# Designing a minibinder against a staphylococcal RbsD/FucU family protein

An acidic protein surface poses a chemical problem: its carboxylates are well solvated, and a binder that displaces their water must offer something in return. The site considered here, on an RbsD/FucU family protein from Staphylococcaceae, mixed glutamates and aspartates with exposed backbone and a few nonpolar side chains. The starting minibinder had 77 residues in three helices.

Target sequence: MIKGQCNHHKILETLSISGHGNKVLIADGNFPIMTNSNHNAEKVYLGLSKDLPTVTDVLKSILTVINIENVEVMDSAEKVEPEIFDEFREITGVKSLEKYSRQDFYDICQDEDITLVINTGETRTFANILLTVGVTS

Starting binder: HPDLFEDWARLDLRLYRLRRAAQRGEVDQATVRAARAEQFAALKRASARYGPNPDSPEAIRYRRRYAEYLQRRAREQ

All structures and binding outcomes here came from computational prediction, and none was measured in an experiment. Each variant was made from the current lead, initially the starting binder, and compared with it.

## The target's strands and adjoining helix

The first variant combined Q29N and R36T in binder helix 2. Gln29 had hydrogen-bonded to target Ser96 and touched Glu98. Arg36 had formed salt bridges with target Glu72 and Asp111 and lain against Tyr100 and Ile108, close to the positively charged Lys23. The predicted hold on the target became far looser, with no reliable binding arrangement. Both side chains were shortened and a charge was removed, so the loss could not be assigned to either replacement.

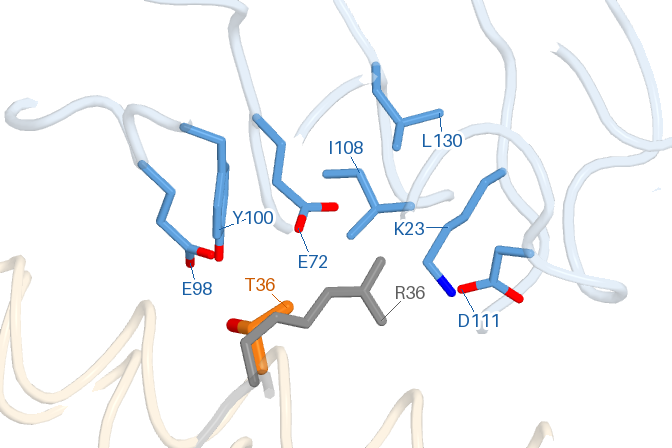
R36T overlaid on the lead's pose near target Glu72, Tyr100 and Asp111, with the old side chain gray, the new one orange and target residues blue. Throughout, dashed lines are the polar contacts of just the one model drawn; a bond that most other predictions lack is treated as absent in the text.

R19K replaced a helix 1 arginine that had paired with target Glu72 and Glu98 and rested on Asn70. The result was a large loss in predicted binding, and the complex became uncertain. Lysine kept the charge, which suggested that arginine's reach and flat guanidinium group were needed to span neighbouring carboxylates.

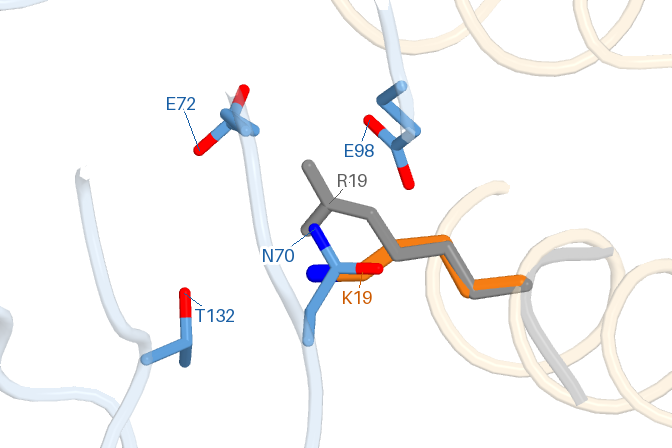
R19K overlaid on the lead's pose near target Asn70, Glu72 and Glu98.

R36I, made alone, exchanged the arginine between target Glu72 and Asp111 for a branched hydrocarbon. Modelled binding deteriorated sharply, and the binder had no dependable placement. Isoleucine probably left those acids without a partner.

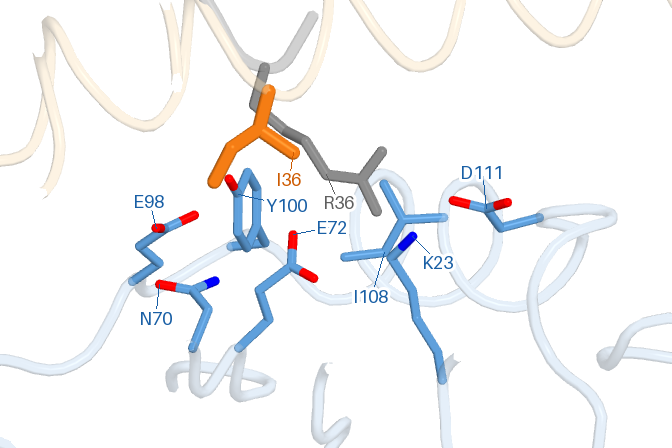
R36I overlaid on the lead's pose near target Glu72, Ile108 and Asp111.

F40H altered the helix 2 ring that had covered target Asp107, Ile108 and Asp111. The computed hold was much looser, with no trustworthy complex to inspect. A smaller, polar ring may have been a poor cover for the nonpolar Ile108.

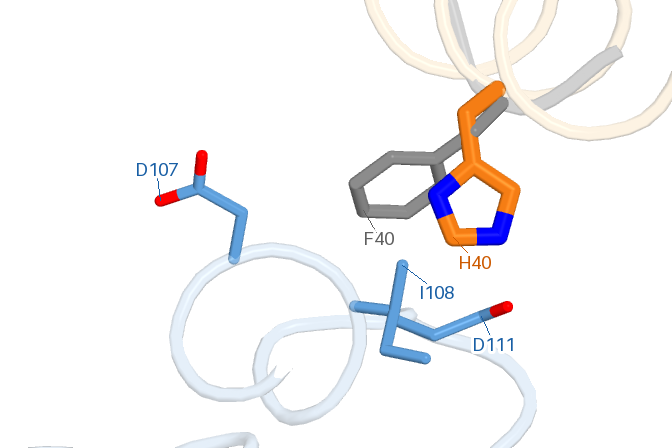
F40H overlaid on the lead's pose near target Asp107, Ile108 and Asp111.

R36Y put an aromatic ring where arginine had met target Tyr100 and the flanking acids. Predicted binding fell far below that of the current lead, and the docking was unresolved. A ring and a hydroxyl apparently could not stand in for a flexible cation.

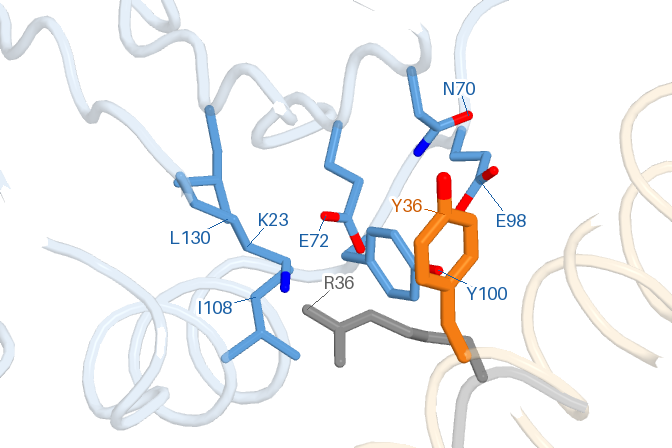
R36Y overlaid on the lead's pose near target Glu72, Tyr100 and Ile108.

R36Y was then paired with Q77F, at the terminal binder residue that had touched target Val135. Binding was again expected to deteriorate greatly, and no convincing complex emerged. Since R36Y alone had done the same, this showed only that Phe77 did not rescue it.

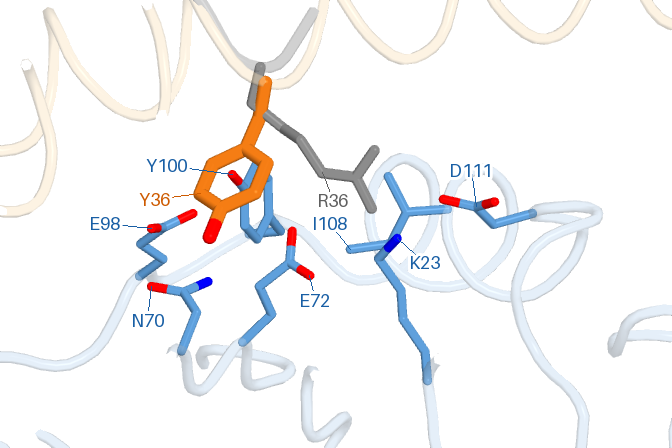
R36Y from the paired variant, overlaid on the lead's pose near target Glu72, Tyr100 and Asp111.

F40L placed an aliphatic side chain where the ring had met target Asp107, Ile108 and Asp111. The predicted hold was neither appreciably tighter nor looser, and the current lead stayed in place. Leucine covered the same residues, while binder Leu43 gained contact with target Glu112. Taken with F40H, this suggested that nonpolar bulk mattered more here than aromaticity.

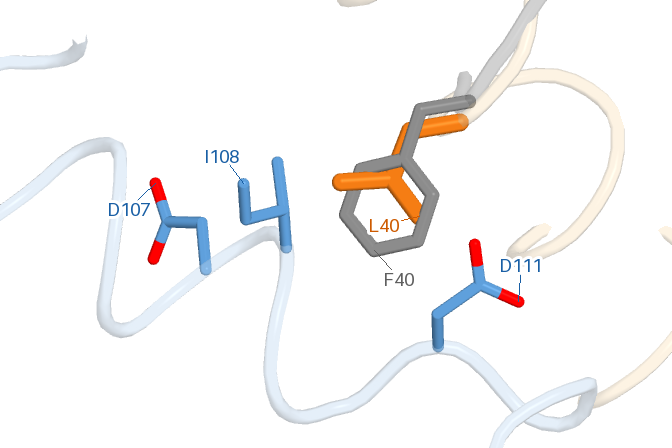
F40L beside target Asp107, Ile108 and Asp111.

R36M offered a long, neutral chain in place of the arginine lying along target Tyr100 and Ile108. The result was a large computed loss, without a well-defined complex. Methionine resembled arginine's nonpolar stem, so the charged tip was probably what was missing.

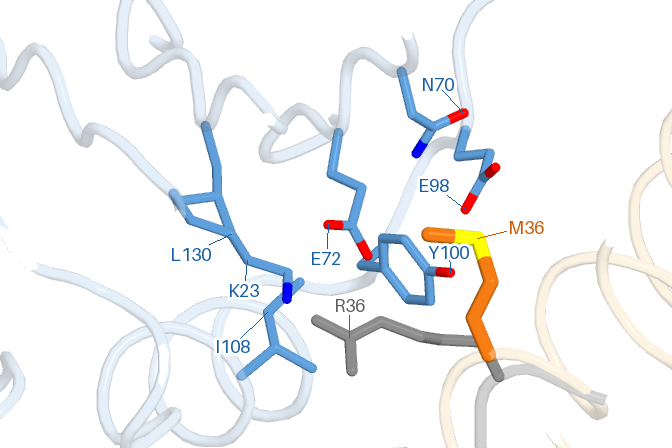
R36M overlaid on the lead's pose near target Glu72, Tyr100 and Ile108.

R36Q, at the same salt-bridging position, came with R73H in helix 3. Arg73 had touched and hydrogen-bonded to target His20 and paired with Glu69. Modelled binding deteriorated severely, leaving the binder's position in doubt. This fitted the other neutral replacements of Arg36, although R73H may have contributed.

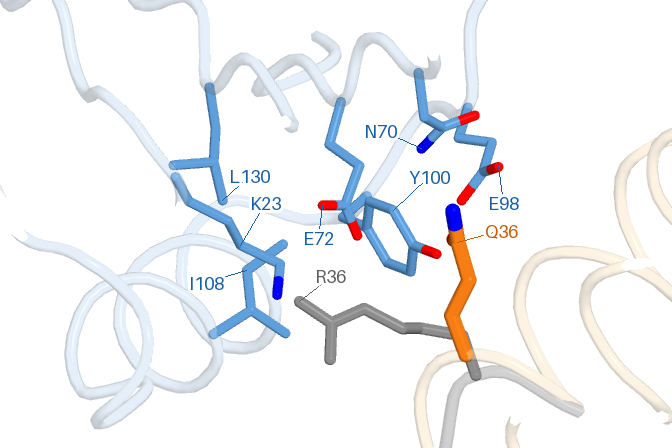
R36Q overlaid on the lead's pose near target Lys23, Glu72 and Tyr100.

## Flanking contacts from helices 1 and 3

Y66E and R73F replaced the binder's hydrogen-bond partner for target Asp113 and the arginine engaging target His20 and Glu69. The predicted hold was far looser, and no credible arrangement was found. Glu66 could have repelled Asp113, and Phe73 could not form a salt bridge, but their effects were not separated.

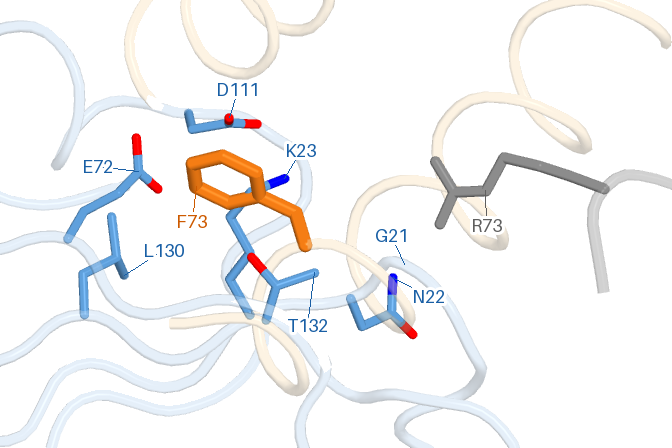
R73F overlaid on the lead's pose near target Gly21, Asn22 and Lys23.

Y16R introduced a positive charge where a helix 1 tyrosine had rested on target Glu69. Predicted binding showed a large loss relative to the current lead. Arg16 made no lasting contact with the target, and binder Arg73 lost its hydrogen bond to His20. The new charge may have disturbed Arg73, which already paired with Glu69; a nearby acid did not guarantee a salt bridge.

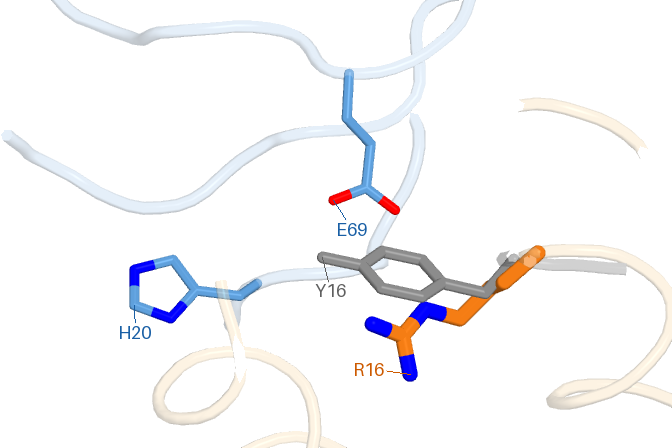
Y16R beside target His20 and Glu69.

Q23L and Q29R changed the binder glutamines that had hydrogen-bonded to target Ser96, with Gln23 also bonding to the backbone of Lys95 and Ser96. Computed binding deteriorated greatly, and the complex was poorly defined. Leucine's side chain could not hydrogen-bond, and arginine added bulk and charge, so either might have been responsible.

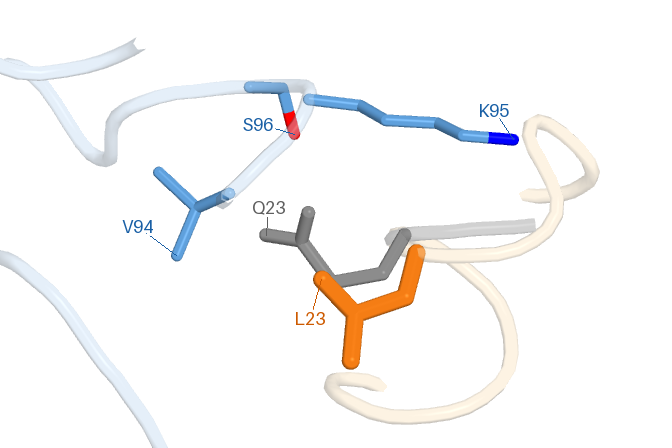
Q23L overlaid on the lead's pose near target Val94, Lys95 and Ser96.

R19T and L70T shortened the binder arginine spanning target Glu72 and Glu98, and a helix 3 leucine that had only grazed target His20. The expected hold was much looser, with no secure placement. Given R19K, losing Arg19 was a plausible explanation, though L70T was never tested alone.

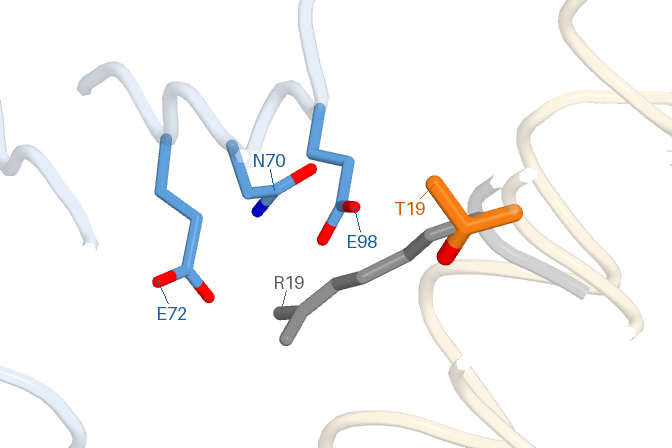
R19T overlaid on the lead's pose near target Asn70, Glu72 and Glu98.

## Helix 2 and the target's loops

S47H enlarged a helix 2 serine that had scarcely reached target Glu112. The result was a gain in predicted binding, and this variant became the current lead. His47 lay against Glu112 and hydrogen-bonded to it, so the longer side chain seemed to close a gap with suitable polar chemistry.

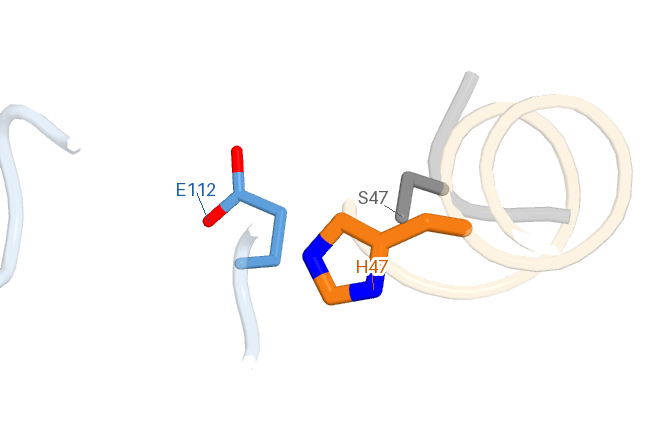
S47H beside target Glu112.

R33I replaced a binder arginine that had leaned on target Tyr100 without forming a salt bridge. Modelled binding improved, and the replacement was carried forward alongside His47. Ile33 kept the Tyr100 contact, while binder Gln29 settled against target Ser96 and Leu97. Unlike Arg36, this arginine had probably served mainly as nonpolar surface, which isoleucine supplied without an unpaired charge.

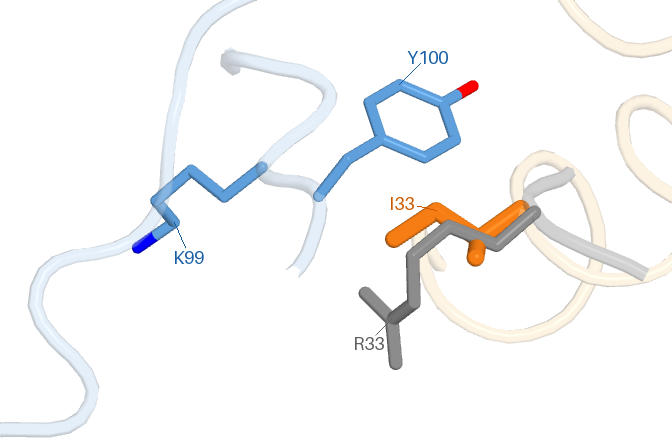
R33I beside target Lys99 and Tyr100.

Q29G removed the binder side chain that now hydrogen-bonded to target Ser96 and touched Leu97 and Glu98. The predicted hold became looser, and the current lead was retained. Gly29 kept no consistent contact with the target. The lost interactions were a likely cause, perhaps compounded by glycine's low helix propensity.

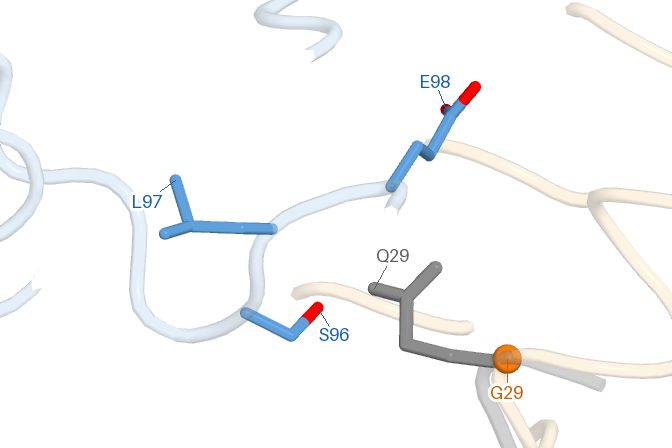
Q29G beside target Ser96, Leu97 and Glu98.

Q23S shortened the helix 1 glutamine that, in this lead, touched target Val94 and hydrogen-bonded to the backbone of Lys95 and Ser96. The result was a large computed loss of binding. Ser23 only brushed Lys95, and binder Gln29 lost contact with Leu97 and Glu98. Although polar, serine was apparently too short to hold this loop.

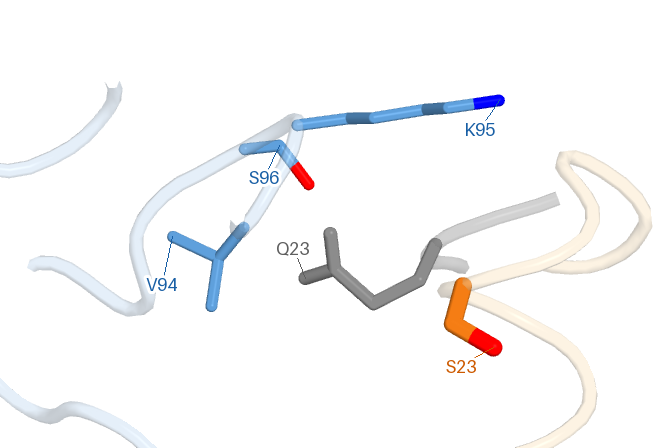
Q23S beside target Val94, Lys95 and Ser96.

L43Q was combined with Y66H. Binder Leu43 had made only glancing contact with target Asp111 and Asp113, while Tyr66 had hydrogen-bonded to Asp113. Predicted binding improved, and both replacements were kept. Gln43 lay against Asp111 and Glu112, hydrogen-bonding to the former and to the backbone of the latter. His66 preserved the bond to Asp113 and also packed against it. Elsewhere, binder Phe40 reached target Gln110, while Gln29 lost contact with Leu97. Better polar pairing with the acidic loop probably helped, but neither replacement could be credited individually.

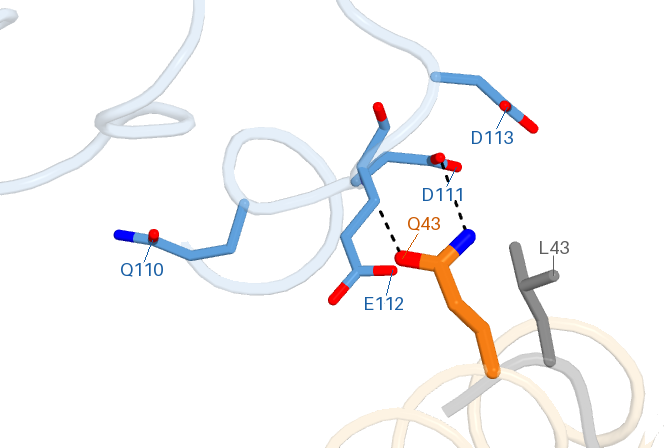
L43Q beside target Gln110, Asp111, Glu112 and Asp113.

## The interface as a whole

The best design carried R33I, L43Q, S47H and Y66H. Its interface was modelled with confidence, and its predicted binding was far better than that of the starting binder.

Final binder: HPDLFEDWARLDLRLYRLRRAAQRGEVDQATVIAARAEQFAAQKRAHARYGPNPDSPEAIRYRRRHAEYLQRRAREQ

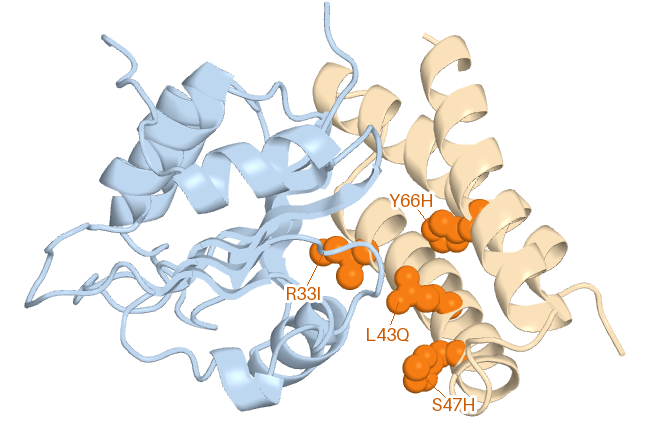
The final complex, with the target pale blue, the binder pale orange and side chains that differ from the start shown as orange spheres.

The predictions favored arginine at binder positions 19 and 36, together engaging target Glu72, Glu98 and Asp111. Around them, they favored glutamines at 23 and 29 for the Ser96 loop, isoleucine at 33 against Tyr100, and phenylalanine or leucine at 40 over Ile108. The acidic loop from Asp111 to Asp113 was best served by hydrogen-bond donors long enough to reach it: His47, and Gln43 with His66 as a pair. Tyr16 and Arg73 were worth retaining near target His20 and Glu69, although Arg73 was never replaced alone.

The predictions argued against neutral residues at 36, even lysine at 19, histidine at 40, arginine at 16 and shortening either glutamine at the Ser96 loop. Overall, they favored positive charge where it could pair with carboxylates, nonpolar side chains over nonpolar ones, and hydrogen bonds along the rim.